Q: What is the starting design, and how does it sit on its target?

A: The target is a flavin reductase from Micromonospora coxensis, possibly just one domain of it: MVSGHLPRRPSWACRGCAEPWPCPAYRRRLRPAQQPLAVVVLTTQAVDAIRDLAEPPERVLRRFLWFTPLTEADCLAVLRSTGHA

The binder is an 84-residue minibinder: NNLSEEQLLKISKILVEIVNKAIESKSKEDFEEFGEEKKDEVEKILEDAKKNPSKKSAVSGKTAKKVLKDLKFIFKEIVRRKNQ

Predicted complex (target, then binder):
Amino acid sequence: MVSGHLPRRPSWACRGCAEPWPCPAYRRRLRPAQQPLAVVVLTTQAVDAIRDLAEPPERVLRRFLWFTPLTEADCLAVLRSTGHA
Amino acid sequence: NNLSEEQLLKISKILVEIVNKAIESKSKEDFEEFGEEKKDEVEKILEDAKKNPSKKSAVSGKTAKKVLKDLKFIFKEIVRRKNQ
């Protein structure tokens, strides 16, 4: 998403900083307005990572999505911040 | 091939709910009915998007189709592991 911070397959390390994707820089720069799209993209990436990594699916899903809004209230707050309401 | 911001938000919320339930669930039965219901909700949103494509698309139709396919994969893998 941010220039230079993209996942590398099959390792799922960040191309820019070599940290495990989603890398800290990506997570810190993710703005509320981008969260709904990010959740969709990260979910599809997590599935690809389940195929690439020898890890339990639940662990991969948590790794990819733990920092996104996890409640309905969080999602609605993102929507309000974009001026939807 | 075009999801509106509203449809994208609905799908993102449902995805988070499915993931959280998959992580929380202790048995196949605890997850399976919930997961199937939410998968159907995503399918309905994607079908609506096909009929009324958004001009200002937040997500491509190819990405939307991949989401549904990936949900079915996640569903099968999570249920299989909890069954053990």

Its helices 1 and 3 lie against a largely helical, hydrophobic site. Helix 1 covers the target's P36, V39, V40 and L61, while helix 3 meets V47, P57 and E58. All structures and binding changes here are computed, with none confirmed by measurement. Each variant is compared with the template, the best design so far.

Q: Would I11D hurt the binder's grip on the target?

A: Yes, predicted binding is far weaker. Binder I11, in helix 1, only grazes the target's V40, and with aspartate no reliable pose emerges. A charge here may disturb the binder's own packing or the hydrophobic edge of the interface.

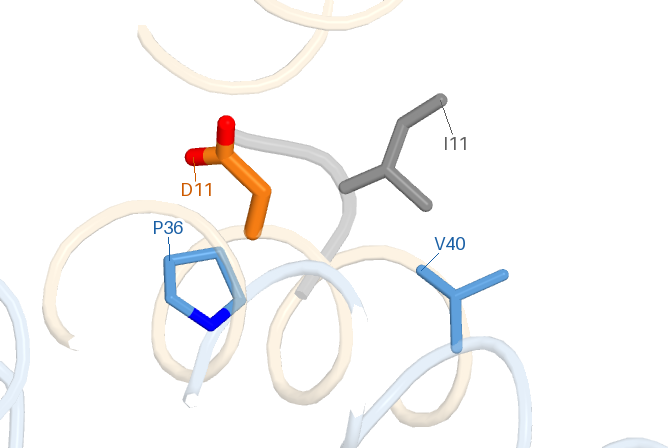
I11D laid onto the template's pose near target P36 and V40, with the old side chain gray, the new one orange and target residues blue. Only one of the repeated predictions is pictured each time, with dashes for its possible hydrogen bonds; the text follows the consensus of the predictions, so the two can differ.

Q: After L15E, does the binder attach better than before?

A: No, it is predicted to attach less well. Binder L15, in helix 1, rests on the target's V39, V40 and T43. Glutamate hydrogen-bonds to T43 but loses V39, and binder K13 and K66 lose their salt bridges. The new bond probably cannot repay the cost of placing a charge among valines.

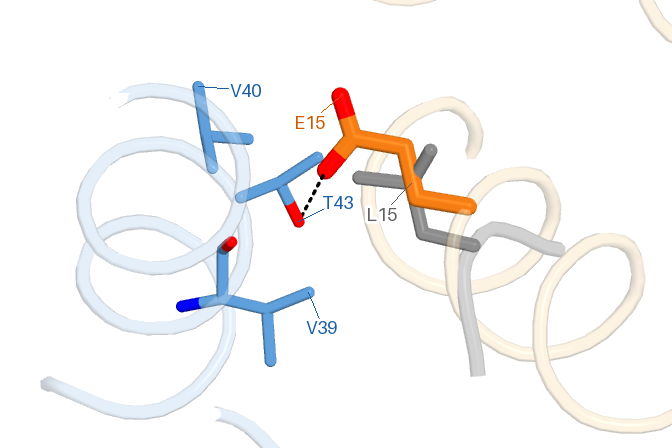
L15E with target V39, V40 and T43.

Q: How does E77Y fare against the template?

A: About equally, by prediction. In binder helix 3, tyrosine packs against the target's P57, which glutamate only brushed. Binder K13 meanwhile loses its salt bridge to target E72. The added contact brings no net gain, so E77 stays.

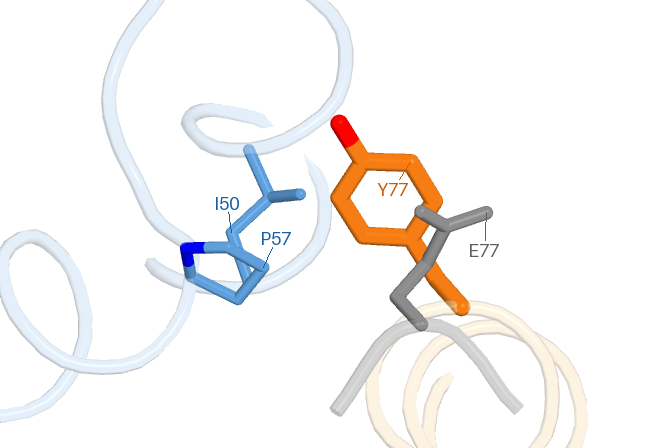
E77Y with target I50 and P57.

Q: Does E5Y/V16I make the association less stable?

A: No, computed stability is about the same. Both sit in binder helix 1. Where E5 had no steady contact, tyrosine reaches the target's P36, V78 and L79 and hydrogen-bonds to the A33 backbone. Isoleucine at 16 keeps target V39 but loses P69 and L70. Gains and losses may cancel, and neither substitution is kept.

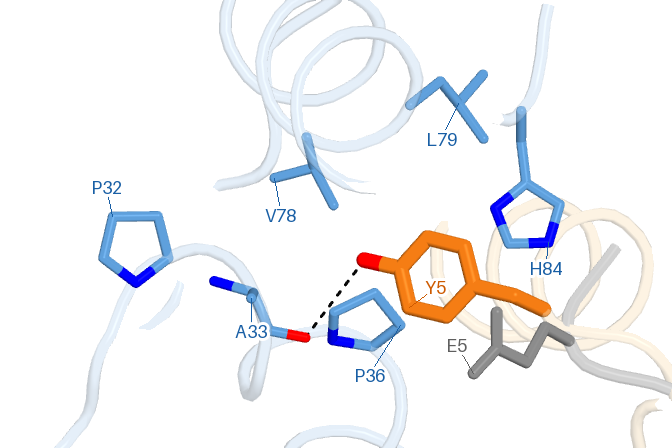
E5Y with target P32, A33, P36, V78, L79 and H84.

Q: L9F/V19T would impair recognition of the target. True?

A: Not true; predicted recognition stays steady. In binder helix 1, phenylalanine at 9 keeps the target's L79 and trades P36 for C75. Threonine, shaped much like valine, preserves position 19's contacts with target L61 and L65. The pair is tolerated but not adopted.

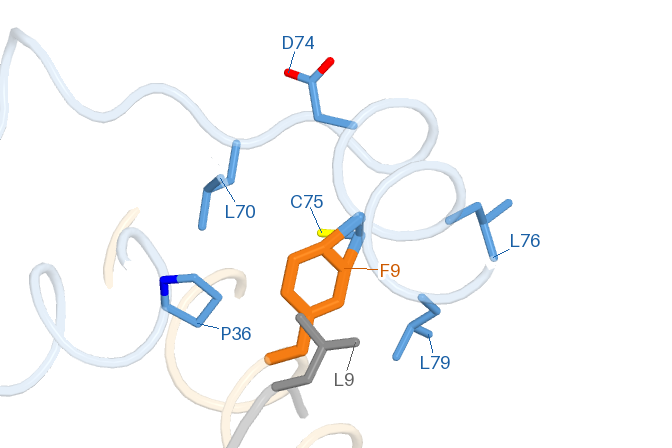
L9F with target P36, L70, D74, C75, L76 and L79.

Q: Would I23Y loosen the binder's hold?

A: No, binding is expected to hold steady. Either side chain at this helix 1 position leans on the target's R62, so the ring finds no new partner. Elsewhere, binder N20 loses its hydrogen bond to the target's L70 backbone and minor contacts shift. The template is unchanged.

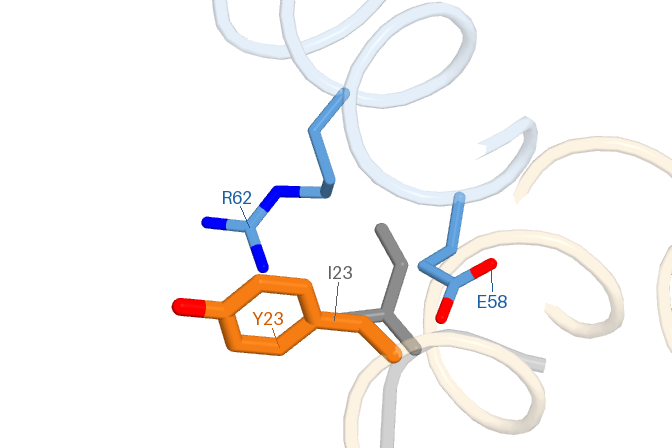
I23Y with target E58 and R62.

Q: With I78V/R81S, does the binder attach better?

A: Yes, far better in the prediction, and this becomes the template. Both substitutions shorten side chains in binder helix 3. Position 78 touches the target's P57 and L61 lightly before and after. Serine at 81 keeps target P57, gives up P56 and replaces arginine's salt bridge to E58 with a hydrogen bond.

Binder D70 also gains a hydrogen bond to target T44, and binder E77 settles against P57, although the K13 salt bridge disappears. Less bulk may let the helix seat more closely, but neither substitution can be credited alone.

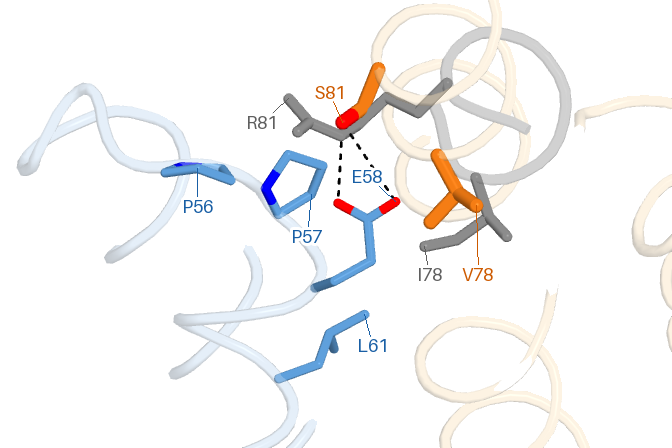
R81S and I78V with target P56, P57, E58 and L61.

Q: How does K56R compare with the template?

A: It is predicted to fare about equally and is not kept. This binder loop position has no lasting target contact with either residue, and the positive charge is conserved.

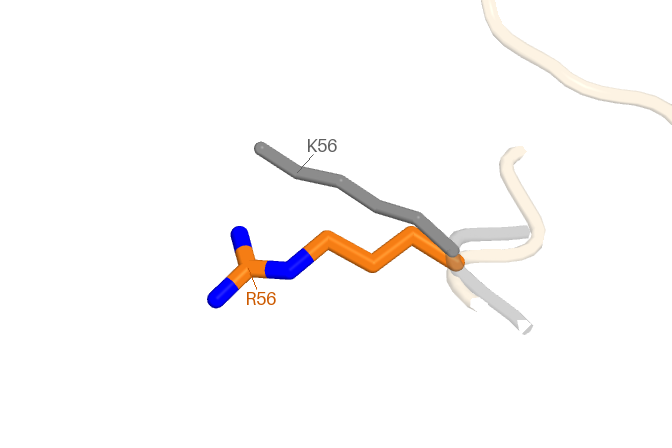
K56R, with the old binder laid onto the new pose and no target residue close enough to draw.

Q: Does S12K/V59F destabilize the association?

A: Yes, the modelled association is much less stable. Binder S12, in helix 1, sits against the target's P36 and V39. Lysine keeps both and hydrogen-bonds to the target's P69 backbone. In a binder loop, phenylalanine at 59 presses on target L37 and V40, where valine only skimmed L37. Yet binder L15, V16 and V19 all lose hydrophobic contacts, suggesting that one or both larger residues push helix 1 out of place.

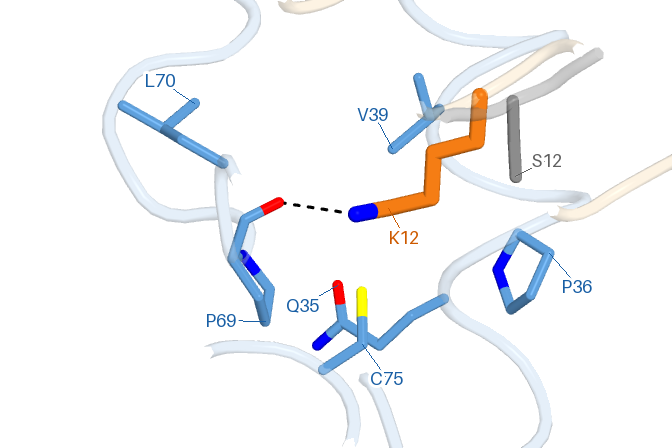
S12K with target Q35, P36, V39, P69, L70 and C75.

Q: K39I would impair recognition. True?

A: Not true; recognition is predicted to improve, and K39I joins the template. Position 39, in binder helix 2, makes no steady target contact before or after, so contacts do not explain the gain. An effect on the binder's own fold is possible.

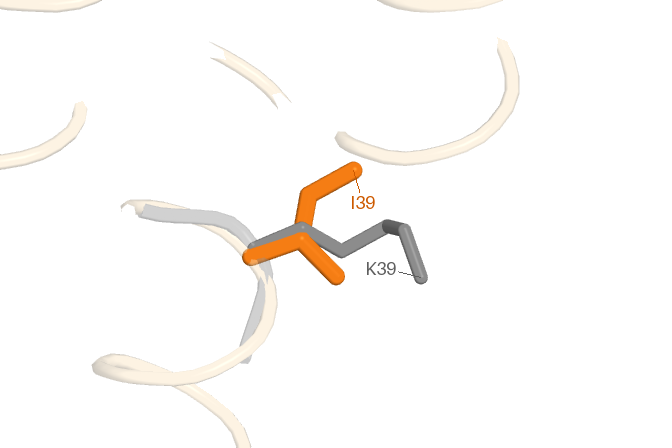
K39I, with no target residue close enough to draw.

Q: Would E6K weaken the grip?

A: No, predicted binding holds steady. Binder E6, early in helix 1, just brushes the target's L79, and lysine has no stable contact. Charge seems to matter little at this fringe, and E6 stays.

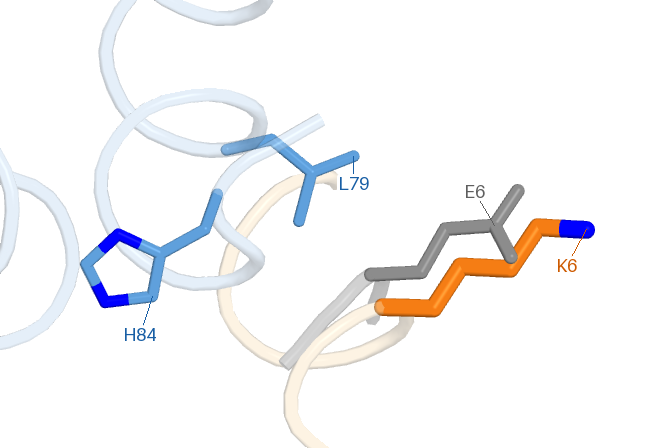
E6K with target L79 and H84.

Q: Is attachment better after S12N/D70E?

A: No, computed attachment is poorer. Asparagine at binder position 12 keeps target V39 and swaps packing on P36 for a hydrogen bond to its backbone. In helix 3, glutamate at 70 retains aspartate's contacts with target T44 and V47 and adds packing on T44. Binder L15, however, loses target V39 and V40. Crowding at 12 could be responsible, though D70E may contribute.

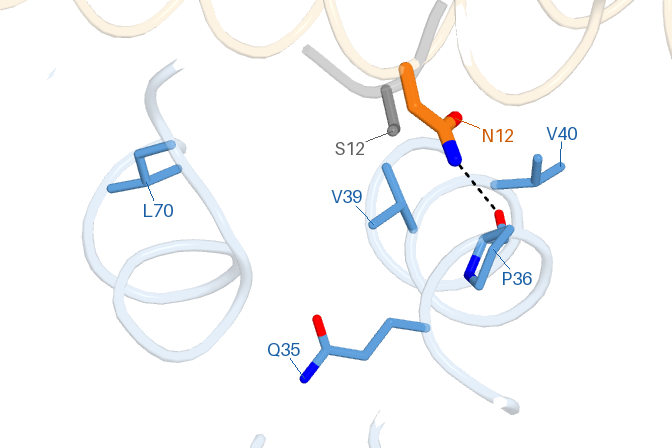
S12N with target Q35, P36, V39, V40 and L70.

Q: How does S12Y fare on its own?

A: Worse, according to the prediction. Tyrosine keeps the target's P36 and V39 and extends to C75, V78 and L79, but binder L9 loses C75 and binder V16 loses V39. The ring appears to displace its neighbors. Together with the lysine and asparagine variants, this suggests position 12 needs to stay small.

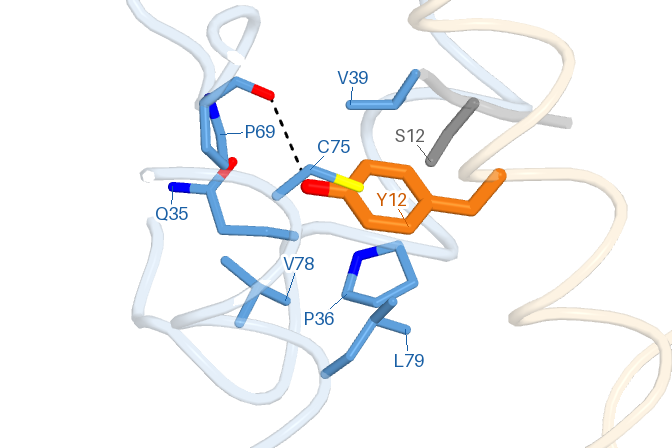
S12Y with target Q35, P36, V39, P69, C75, V78 and L79.

Q: Does L9F/A22K make the complex less stable?

A: Yes, far less stable by prediction, with no dependable pose to inspect. In the template's helix 1, L9 contacts the target's P36, C75 and L79, while A22 lies just against target E58 and L61. L9F was tolerated alongside V19T on an earlier template, so suspicion falls on the long, charged lysine, without proof.

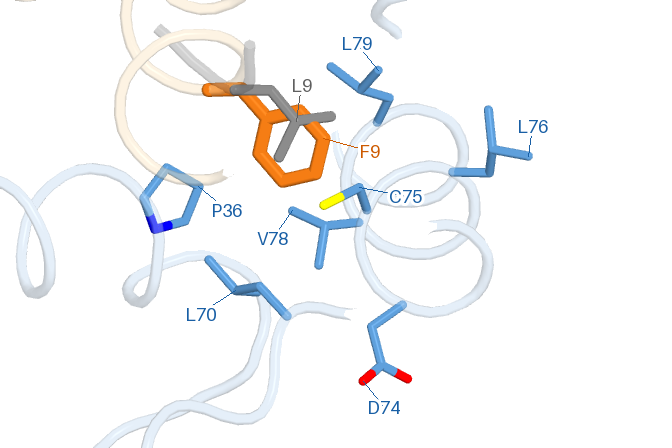
L9F with target P36, L70, D74, C75, L76, V78 and L79.

Q: K82R would impair recognition. True?

A: True, predicted recognition suffers. Near the end of binder helix 3, both lysine and arginine form a salt bridge with the target's E58. The contacts leave the loss unexplained, and lysine stays.

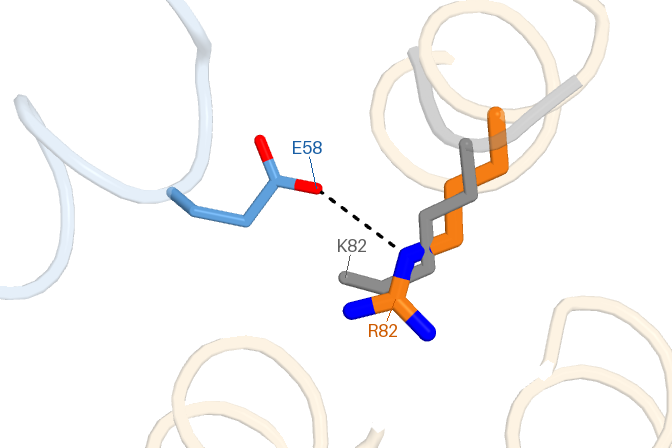
K82R with target E58.

Q: Would K13L/A22Y hurt the grip?

A: Yes, a large loss is predicted. In binder helix 1, leucine at 13 packs against the target's C75 and L79, where lysine made only glancing contacts. Tyrosine at 22 fills in against target P57, E58 and L61, far beyond alanine's light touch. Binder N20 and K66 gain polar contacts, but binder E5, L9 and F73 lose packing. Both variants that enlarge A22 do badly, hinting at limited room, though each carries another substitution.

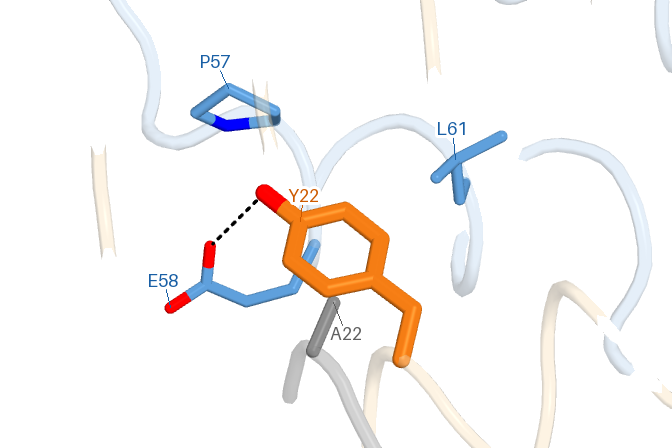
A22Y with target P57, E58 and L61.

Q: After L15I/V59L, does the binder attach better?

A: Yes, it is predicted to attach better, and both substitutions are kept. Isoleucine at binder position 15 holds the same target V39, V40 and T43 as leucine. Leucine at loop position 59 lightly touches target V40 as well as L37, while binder K66 loses packing on target T44. A subtly better hydrophobic fit is plausible, but the contacts change little and the two effects cannot be separated.

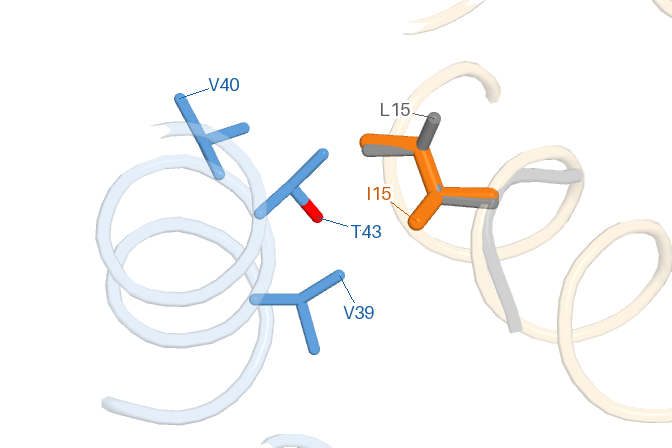
L15I with target V39, V40 and T43.

Q: Which design is best overall?

A: The one carrying L15I/K39I/V59L/I78V/R81S, with a confidently modelled interface and far better predicted binding than the start: NNLSEEQLLKISKIIVEIVNKAIESKSKEDFEEFGEEKIDEVEKILEDAKKNPSKKSALSGKTAKKVLKDLKFIFKEVVRSKNQ

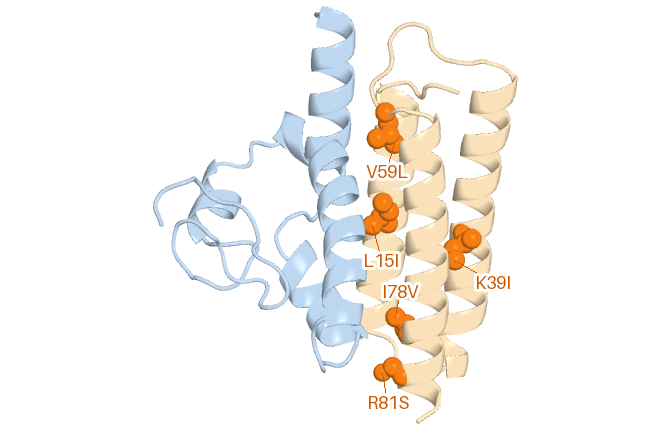
The final complex, with the target pale blue, the binder pale orange and side chains that differ from the start as orange spheres.

Q: What does this target want from a binder?

A: The predictions favor a hydrophobic face on binder helix 1. L8, L9, I15 and V16 cover the target's surface around P36, V39, V40 and L79, and V19 meets target L61 and L65. Small side chains seem to fit best among them, namely serine at 12 and probably alanine at 22.

On binder helix 3, they favor nonpolar F73 and I74 over target V47, with D70 hydrogen-bonding to target T44. Near target P57 and E58, they prefer the compact binder pair V78 and S81, with lysine at 82 supplying the salt bridge. Away from the interface, isoleucine is preferred to lysine at binder position 39.

They argue against acidic residues at binder positions 11 and 15, bulk at 12 and probably 22, and arginine at 82. Larger aromatic side chains bring no predicted gain in any variant here, and added contacts tend to disappoint when neighboring residues lose their own packing.